Target, the 4-vinyl reductase 4VR from Methanococcales: MAQIPLDILKNTNRPTLGDSINTVLFRIIRFADLEKYLGDGANAVLYASGKKFGESLDLKSVDDVIEFCKDNKIGIVEIVNENPLQVRVYECITCSGLPKMGKTLCHFEGGFIAGCLENIFGKKVQVKETHCAGLGHEYCQFDVKILG

Starting binder, a 126-residue nanobody numbered sequentially along its chain: QVQLQESGGGLVQAGGSLRLSCAASGGIFSLHNMAWFRQAPGKAREFAAGIRSSGSTIDYEDSVKGRFTISRDNAKNTMYLQMNSLKPEDTAVYYCAATYASRGYELVQGEPYNYWGKGTQVTVSS

Here is the predicted structure of the unmutated complex.
Amino acid sequence: MAQIPLDILKNTNRPTLGDSINTVLFRIIRFADLEKYLGDGANAVLYASGKKFGESLDLKSVDDVIEFCKDNKIGIVEIVNENPLQVRVYECITCSGLPKMGKTLCHFEGGFIAGCLENIFGKKVQVKETHCAGLGHEYCQFDVKILG
Amino acid sequence: QVQLQESGGGLVQAGGSLRLSCAASGGIFSLHNMAWFRQAPGKAREFAAGIRSSGSTIDYEDSVKGRFTISRDNAKNTMYLQMNSLKPEDTAVYYCAATYASRGYELVQGEPYNYWGKGTQVTVSS
């Protein structure tokens, strides 16, 4: 199944309303029925979808990932530590401002980071979310394992 | 915990050239923006040149612009500073510095570079 290319998705015709949307609308779509239809598998599907999307962008450097996320208002990405590799995301579009829910929420973003970094490092990457608003934190944070 | 080691310093006559190297180990070099700083005798350490983790977005302090060229080879975990048309006022200890890509390589005092080399002496005789 072919993914719709980003450059096609950018084709819009919204002269009156503009191209911006509220974070709430994104979150309604992200949360409202996805887990209802996918059940326990929703997290894995979100991660896989994010990974495919990240791979499709073919970003060439960590700078490009940081810029892409900021420009598209996905979040503010920071490298926290390199051994182990830890990536933090402030103002995450999915979870920032949400209350504690006893679980991590940013599965798509975790996959996205993995897909981007696989292209950049030329190696397989596993990403695990360790901090999230759903766990009570003020940011998202991910452990990144670079596999040989 | 990238560790940085400079090399390539020495004594050179005015008008000459040197190439400094900054070798990195113990970390993931490609995650870092890099910079060269220099400290002349009796003066504060100051920014000379900076380069982003991708190798793009290169910046130079005005007094070295056109004479110095910064570059990096992420495959070799090494940053370079090619210094041409050297002047006596270029005499300084040159330090390489690294910070995570998200921080930038800023020209500001008190910049938050995480990792520093021990420096290499460059002496330019008249």
């Amino acid at each position: 199944m072919a993914q719709i290319p980003l450059d096609i998705l950018k084709n819009t015709n919204r002269p009156t309303l503009g191209d911006s949307i509220n974070t709430v609308l994104f979150r309604i779509i992200r949360f409202a029925d996805l887990e209802k239809y996918l059940g326990d598998g929703a997290n894995a599907v979100l991660y896989a979808s994010g990974k495919k999307f990240g791979e499709s962008l073919d970003l060439k450097s960590v700078d490009d990932v940081i810029e892409f996320c900021k420009d598209n208002k996905i979040g503010i990405v920071e490298i926290v530590n390199e051994n182990p590799l830890q990536v933090r995301v402030y103002e995450c579009i999915t979870c920032s401002g949400l209350p504690k829910m006893g679980k991590t929420l940013c599965h798509f973003e975790g996959g996205f980071i993995a897909g981007c970094l696989e292209n950049i490092f030329g190696k397989k990457v596993q990403v695990k979310e360790t901090h999230c608003a759903g766990l009570g934190h003020e940011y998202c944070q991910f452990d990144v394992k670079i596999l040989g | 915990q990238v560790q940085l080691q400079e090399s390539g310093g020495g004594l050179v006559q005015a008008g000459g050239s040197l190439r400094l190297s900054c070798a990195a180990s113990g970390g993931i070099f490609s995650l870092h923006n890099m910079a060269w700083f220099r400290q002349a005798p009796g003066k504060a350490r100051e920014f000379a040149a900076g380069i982003r983790s991708s190798g793009s977005t290169i910046d130079y302090e005005d007094s070295v612009k056109g004479r110095f060229t910064i570059s990096r080879d992420n495959a070799k975990n090494t940053m370079y500073l090619q210094m041409n048309s050297l002047k006596p006022e270029d005499t300084a200890v040159y330090y390489c510095a690294a910070t995570y890509a998200s921080r930038g390589y800023e020209l500001v005092q008190g910049e938050p570079y995480n990792y520093w080399g021990k420096g290499t002496q460059v002496t330019v005789s008249s």

The site combines acidic and hydrophobic side chains. In the starting complex, the binder's CDR1 loop meets target Glu82 and a nonpolar patch formed by Val62, Leu85 and Phe121. CDR2 reaches Asp63 on a target helix, and CDR3 lies against the target strand running from Glu78 to Asn81. All structures and outcomes here are computed predictions, untested by experiment.

Assuming the binder acquires a swap of serine 54 to histidine in CDR2, the complex is predicted to be less stable. Ser54 only grazes target Ser61 and Asp63, and the histidine cannot be placed reliably. A ring may be too bulky for this edge of the site. Serine stays.

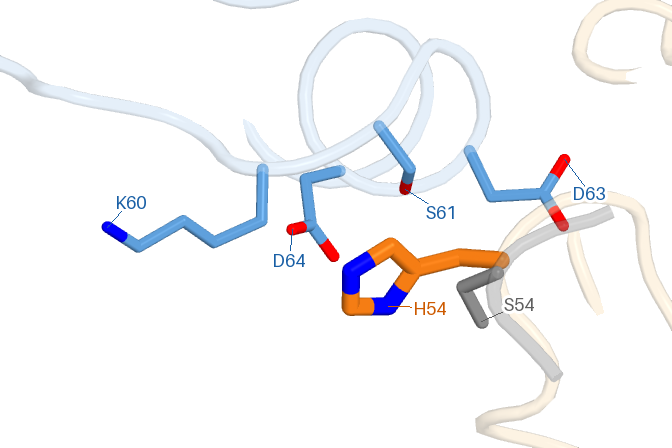
Serine 54 to histidine, with the old side chain gray, the new one orange, and target Lys60, Ser61, Asp63 and Asp64 blue. Dashes in these pictures mark polar contacts in a single prediction; some don't hold up in repeat predictions, and the text doesn't count them.

In the isoleucine 28 to methionine variant, predicted recognition of the target is about equal to that of the starting design. This CDR1 residue rests against target Phe121 and hydrogen bonds to Glu82 through its backbone. Methionine could plausibly do both, though its position is uncertain. The swap is not kept.

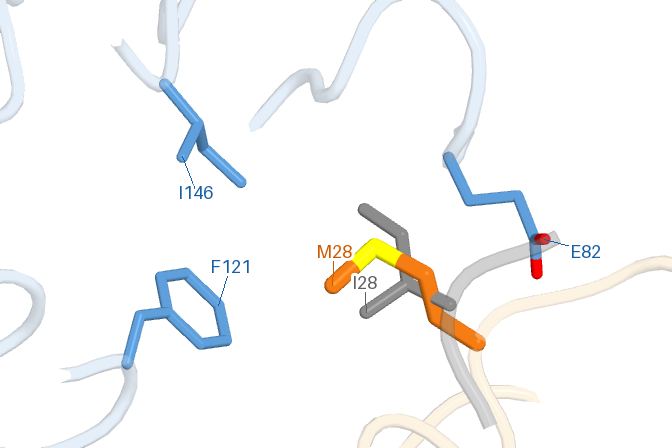
Isoleucine 28 to methionine, with target Glu82, Phe121 and Ile146.

The computed verdict on arginine 52 to tyrosine, in CDR2, is reduced binding. Arg52 lies against target Asp63 and forms a salt bridge with it. Tyrosine has no dependable placement, but a neutral ring cannot replace that charge pairing, which may explain the loss. Arginine stays.

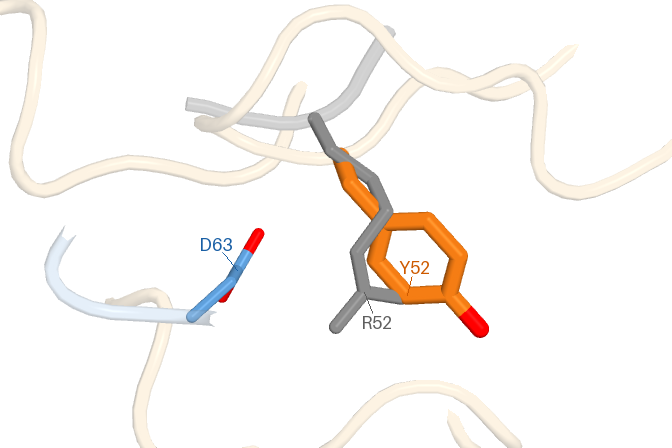
Arginine 52 to tyrosine, with target Asp63.

Glycine 26 to histidine in CDR1, together with arginine 103 to tyrosine in CDR3, is flagged in the prediction as probably tighter than the starting design. Arg103 only brushes target Glu78, whereas Tyr103 settles against Ile66, Glu67 and Lys70 on the helix, where its ring can cover the nonpolar parts of those side chains. Position 26 loses a faint contact with target Glu82, and the backbone of binder Ser54 gains a hydrogen bond to Asp63. The contacts point to the tyrosine, though neither swap is tested alone. Both are carried forward.

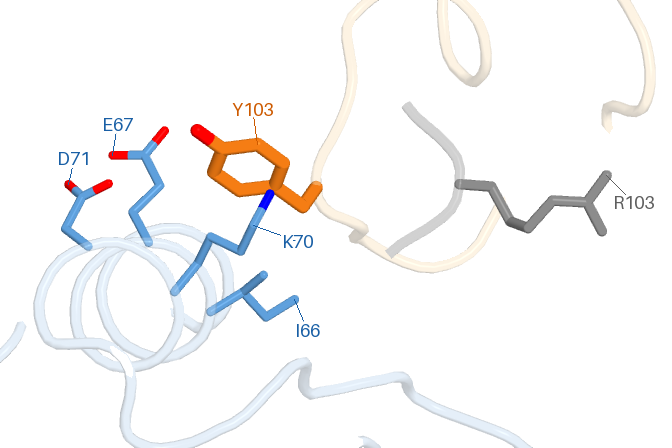
Arginine 103 to tyrosine, with the old binder laid onto the new pose beside target Ile66, Glu67, Lys70 and Asp71.

With serine 53 to threonine in CDR2, the complex is expected to be more stable. Ser53 hydrogen bonds to both the side chain and backbone of target Asp63, while Thr53 keeps only the bond to its backbone. Binder Ser54 also loses its bond to Asp63, and Ile28 its packing with Phe121. In exchange, binder Leu31 reaches target Glu82, Tyr100 reaches Val80, and Ala101 pairs backbone to backbone with Ile79. The branched threonine may seat the loops more favorably against the strand. This becomes the best design so far.

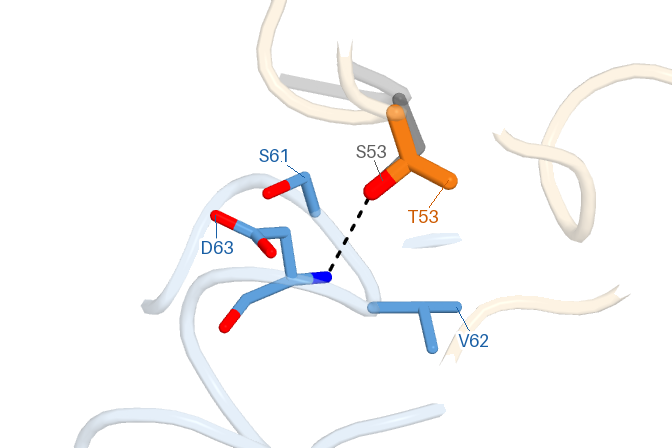
Serine 53 to threonine, with target Ser61, Val62 and Asp63.

In the variant combining glycine 27 to serine in CDR1 with serine 54 to aspartate, predicted recognition is far poorer than in the best design so far. Gly27 lightly touches target Glu82, and Ser54 skirts Ser61, Asp63 and Asp64. Neither replacement is placed with confidence. Repulsion from the target's aspartates is a plausible cause, but losing glycine's flexibility could also matter. Both swaps are dropped.

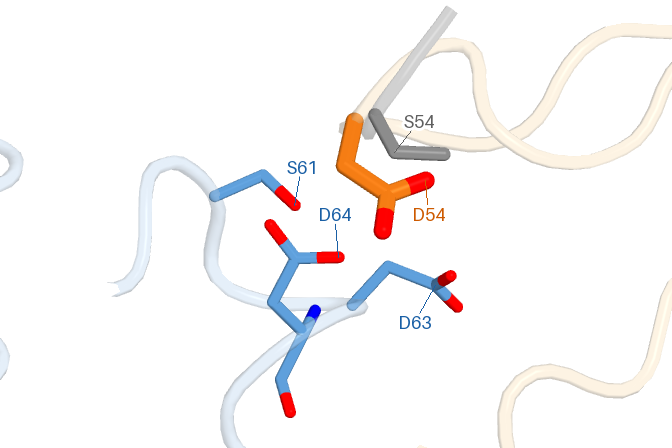
Serine 54 to aspartate, with the variant laid onto the earlier pose beside target Ser61, Asp63 and Asp64.

The modelled verdict on histidine 32 to asparagine in CDR1, paired with arginine 52 to tyrosine, is greatly reduced binding. His32 makes only marginal contact with target Glu82, but Arg52 now forms salt bridges with both Asp63 and Glu67. The new geometry is uncertain. Removing the positive charge probably hurts again, although the asparagine's share is unknown. Neither swap is kept.

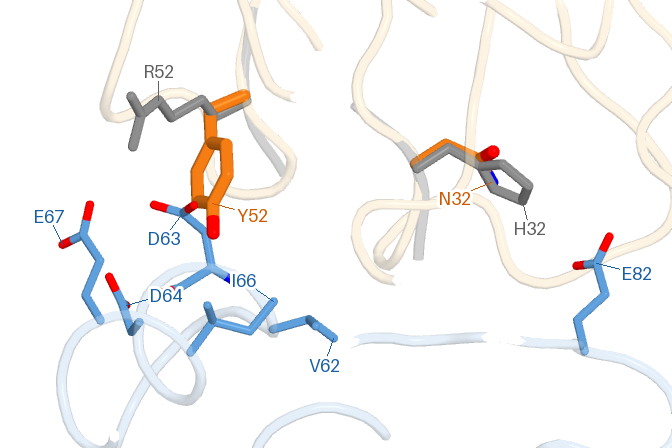
Arginine 52 to tyrosine and histidine 32 to asparagine, laid onto the earlier pose near target Asp63, Glu67 and Glu82.

Serine 30 to arginine in CDR1, combined with arginine 52 to tyrosine, is flagged as probably much looser in the prediction. Ser30 sits at the fringe of target Val62 and Phe121, a nonpolar setting for a charge. Neither new side chain has a reliable position, and an arginine at 30 apparently cannot make up for the salt bridges lost at 52. The pair is discarded.

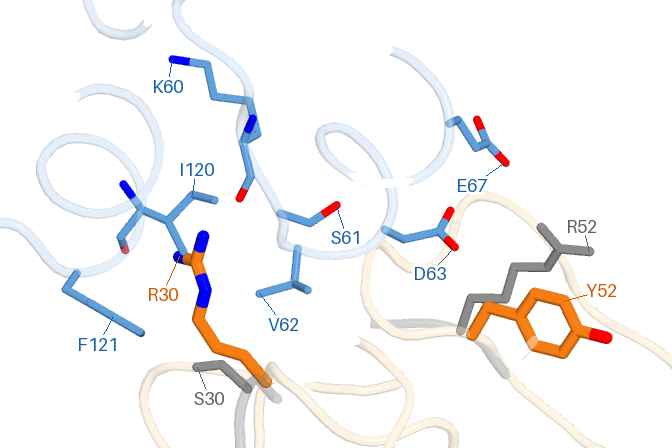
Serine 30 to arginine and arginine 52 to tyrosine, laid onto the earlier pose near target Val62, Asp63, Glu67 and Phe121.

Assuming a swap of tyrosine 100 to histidine in CDR3, the complex is predicted to be far less stable. Tyr100 lies along target Ile79, Val80, Asn81 and Glu82, hydrogen bonding to the backbone and side chain of Glu82. Histidine's placement is unresolved, but its smaller, more polar ring probably covers this stretch poorly. Tyrosine stays.

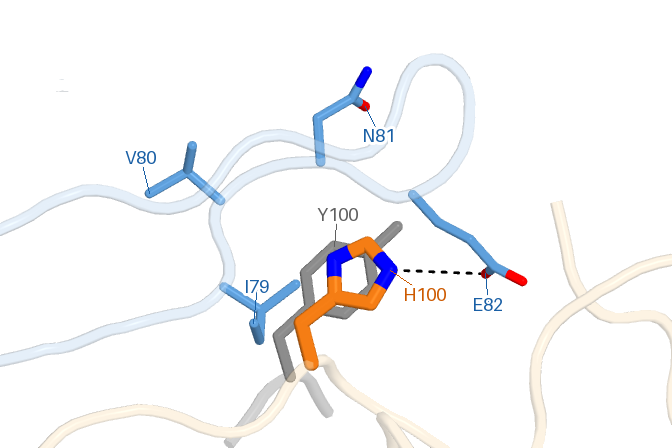
Tyrosine 100 to histidine, with target Ile79, Val80, Asn81 and Glu82.

In the variant with leucine 31 to phenylalanine in CDR1 and serine 54 to asparagine, computed recognition is far poorer. Leu31 nestles against target Ile79, Glu82 and Leu85, while Ser54 remains at the margin by Asp63. Both swaps add bulk, so crowding is possible at either place, but there is no trustworthy pose to tell them apart. Neither is carried forward.

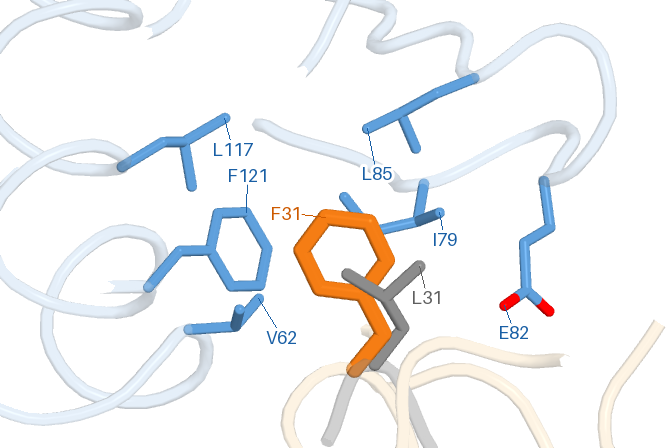
Leucine 31 to phenylalanine, with target Val62, Ile79, Glu82, Leu85, Leu117 and Phe121.

The predicted verdict on tyrosine 103 to histidine is essentially unchanged binding. The ring trades target Ile66 and Lys70 for Ile76 on the strand. Binder Thr53 gains hydrogen bonds to target Asp63 and Ala101 meets Val62, while Arg52 loses its salt bridges and Ser102 its packing against Glu78. These changes may roughly cancel. Tyrosine is retained.

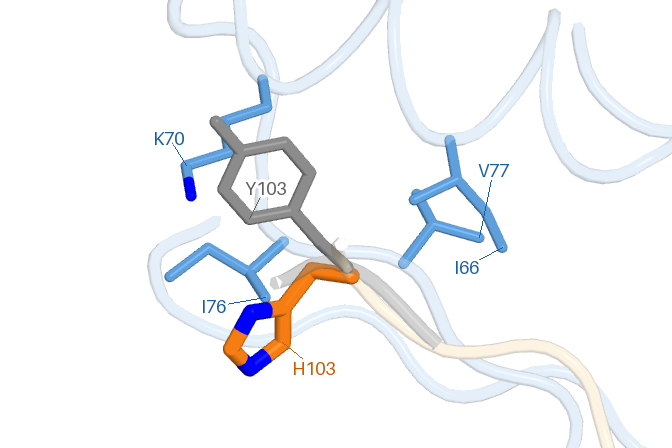
Tyrosine 103 to histidine, with target Ile66, Lys70, Ile76 and Val77.

Isoleucine 28 to leucine with tyrosine 100 to phenylalanine is probably indistinguishable in predicted binding from the best design so far. Leu28 keeps the backbone hydrogen bond to target Glu82 and adds contact with Ile146. Phe100 still covers target Ile79, Asn81 and Glu82, but loses Val80 and the tyrosine's hydrogen bonds. Binder Leu31, Ala101 and Ser102 also shed contacts. The large ring at 100 thus seems to matter more than its hydroxyl, unless the leucine masks a loss. Neither swap is adopted.

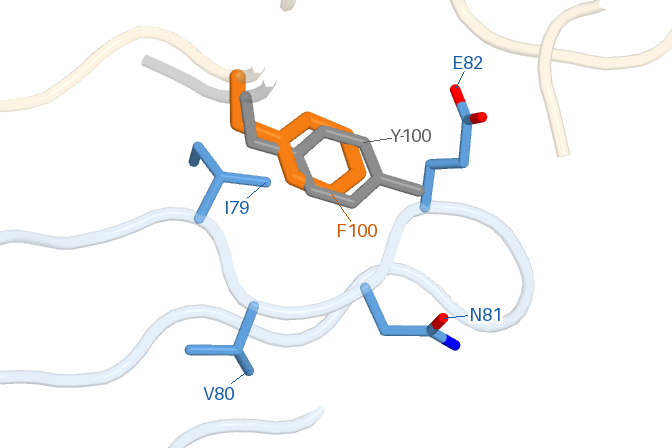
Tyrosine 100 to phenylalanine, with target Ile79, Val80, Asn81 and Glu82.

If the binder instead takes tyrosine 100 to asparagine, the complex is expected to be much less stable. Asparagine has no well-defined position, and although it can hydrogen bond, it lacks the broad face that tyrosine lays across target Ile79 to Glu82. With the histidine and phenylalanine variants, this suggests a need for a large hydrophobic ring. The swap is dropped.

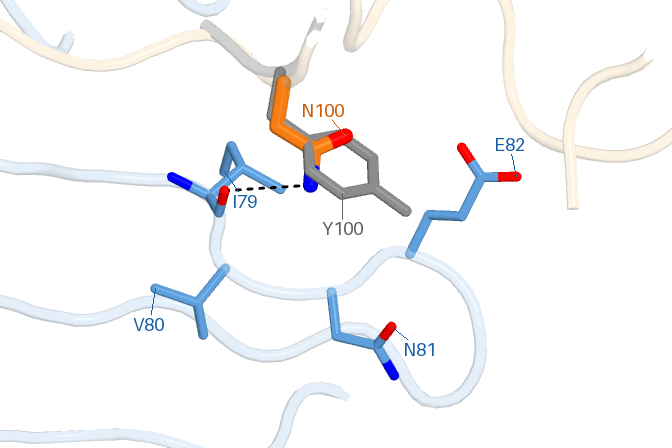
Tyrosine 100 to asparagine, with target Ile79, Val80, Asn81 and Glu82.

In the serine 102 to arginine variant, predicted recognition improves over the best design so far. This CDR3 serine rests against target Glu78, whereas arginine only skims Ile66 and Val77. A positive charge might suit the acidic surroundings, but no salt bridge appears and the contacts do not explain the gain. Arg102 is carried forward.

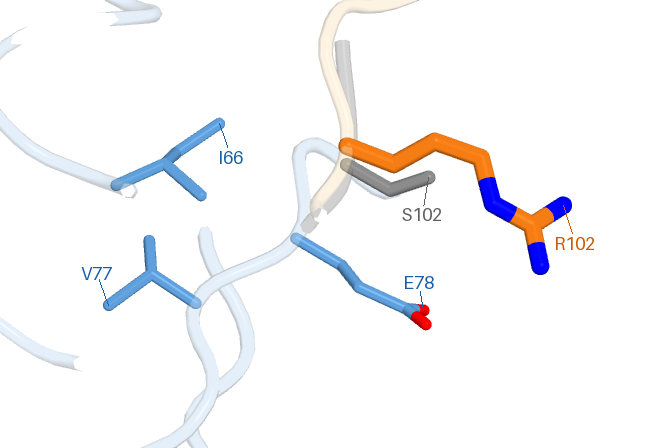
Serine 102 to arginine, with target Ile66, Val77 and Glu78.

The computed verdict on histidine 32 to tyrosine with arginine 102 to glycine is improved binding. Where His32 scarcely reaches target Glu82, the longer Tyr32 lies against it and forms a hydrogen bond, as suits a hydroxyl near a carboxylate. Binder Ile28 also gains packing with Glu82, while binder Val2 loses its backbone bond to it. Gly102 makes only glancing contact with target Ile66, Val77 and Glu78, so a charge at 102 appears dispensable. The contributions cannot be separated, and both swaps are kept.

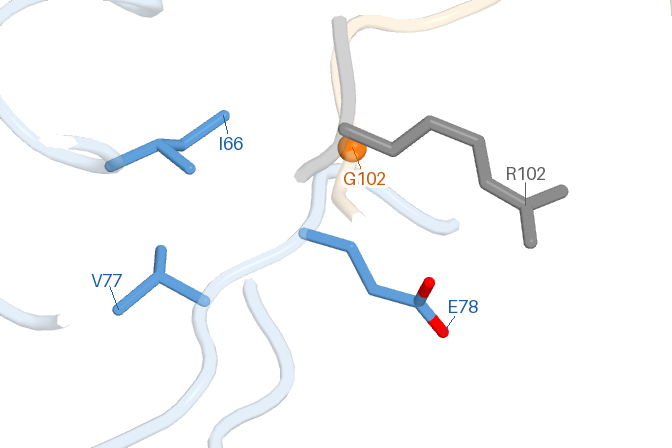
Arginine 102 to glycine, with target Ile66, Val77 and Glu78.

Serine 30 to glutamine, together with the CDR3 swaps glycine 104 to phenylalanine and glycine 110 to glutamate, is flagged in the prediction as probably tighter. Phe104 meets target Ile76 and Tyr90, where glycine has no lasting contact. Gln30, like serine, brushes target Val62, Ile120 and Phe121, and position 110 stays out of the interface. Contacts at target Asp63 fluctuate between predictions, here with the binder's Arg52 salt bridge gained and Thr53 hydrogen bonds lost. Added hydrophobic burial is a plausible but unisolated cause. All three swaps are kept.

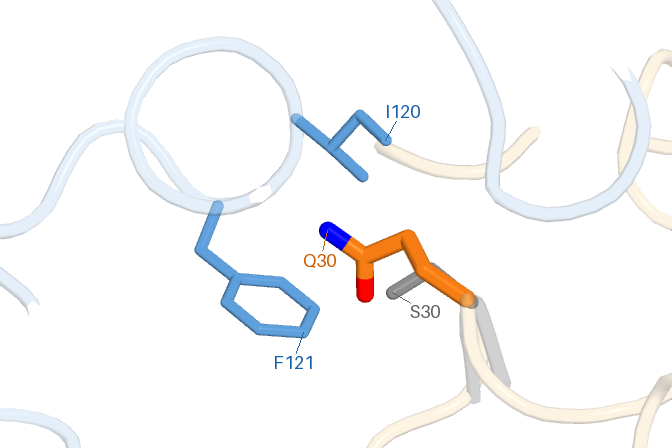
Serine 30 to glutamine, with target Ile120 and Phe121.

Assuming the binder acquires histidine 26 to glycine, serine 56 to threonine and valine 108 to serine, one in each CDR, the complex is predicted to be about as stable as before. None of these positions holds a steady contact before or after. Restoring Gly26 without evident cost supports Tyr103 as the source of the earlier paired gain. These swaps are not adopted.

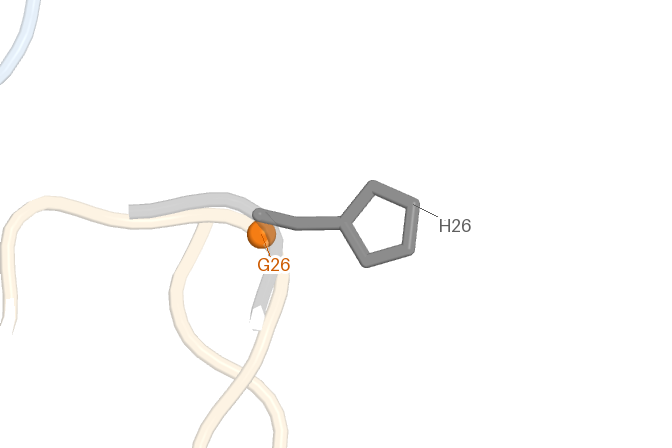
Histidine 26 to glycine, with no target residue close enough to be drawn.

In the variant with threonine 99 to glycine and tyrosine 105 to phenylalanine, both in CDR3, modelled recognition is improved. Neither position engages the target steadily in either form, but the residues between them gain bonds. Binder Tyr103 pairs backbone to backbone with target Val77, and the backbones of Tyr103 and Phe104 hydrogen bond to Glu78. The swaps may act indirectly, letting the loop settle along the strand. Both are kept.

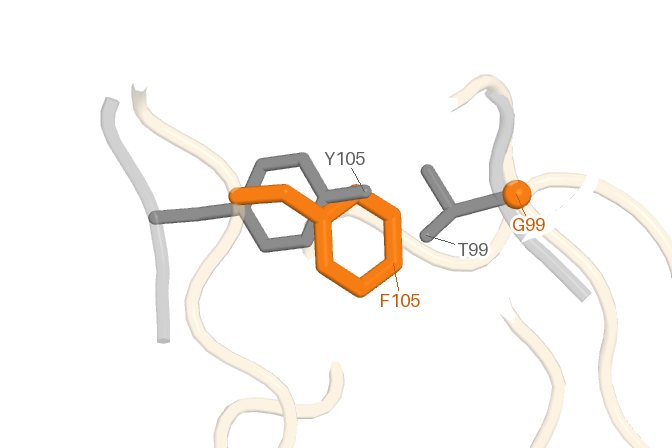
Threonine 99 to glycine and tyrosine 105 to phenylalanine, with no target residue close enough to be drawn.

This last variant is the best overall, with a confidently modelled interface and far better predicted binding than the start. It carries His26, Gln30, Tyr32, Thr53, Gly99, Gly102, Tyr103, Phe104, Phe105 and Glu110.

Final sequence: QVQLQESGGGLVQAGGSLRLSCAASHGIFQLYNMAWFRQAPGKAREFAAGIRTSGSTIDYEDSVKGRFTISRDNAKNTMYLQMNSLKPEDTAVYYCAAGYAGYFFELVQEEPYNYWGKGTQVTVSS

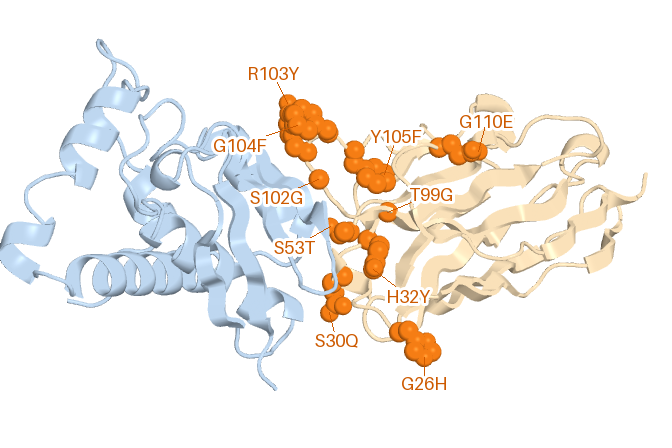
The whole final complex, with the target pale blue, the binder pale orange, and side chains that differ from the start as orange spheres.

The predictions favor a binder that lays an aromatic CDR3 along the target strand from Ile76 to Asn81. Position 100 needs a large ring, tyrosine or apparently phenylalanine. Tyrosine at 103 covers target Ile66, Lys70 and Ile76, with histidine a comparable alternative, and Phe104 extends the interface to Tyr90. Backbone hydrogen bonds from binder residues 101, 103 and 104 secure the loop, perhaps helped by flanking residues that make no contact themselves.

In CDR1, the favored design sets aliphatic residues at 28 and 31 against the patch around target Phe121, with Gln30 alongside and Tyr32 bonded to Glu82. In CDR2, it presents a positive Arg52 and a small, branched Thr53 to target Asp63. The predictions argue against histidine or asparagine at 100 and tyrosine at 52. They also favor keeping the small serine at 54, since every variant replacing it fares worse. Ser27, Arg30, Phe31 and Asn32 warrant caution, though each appears only alongside another suspect swap.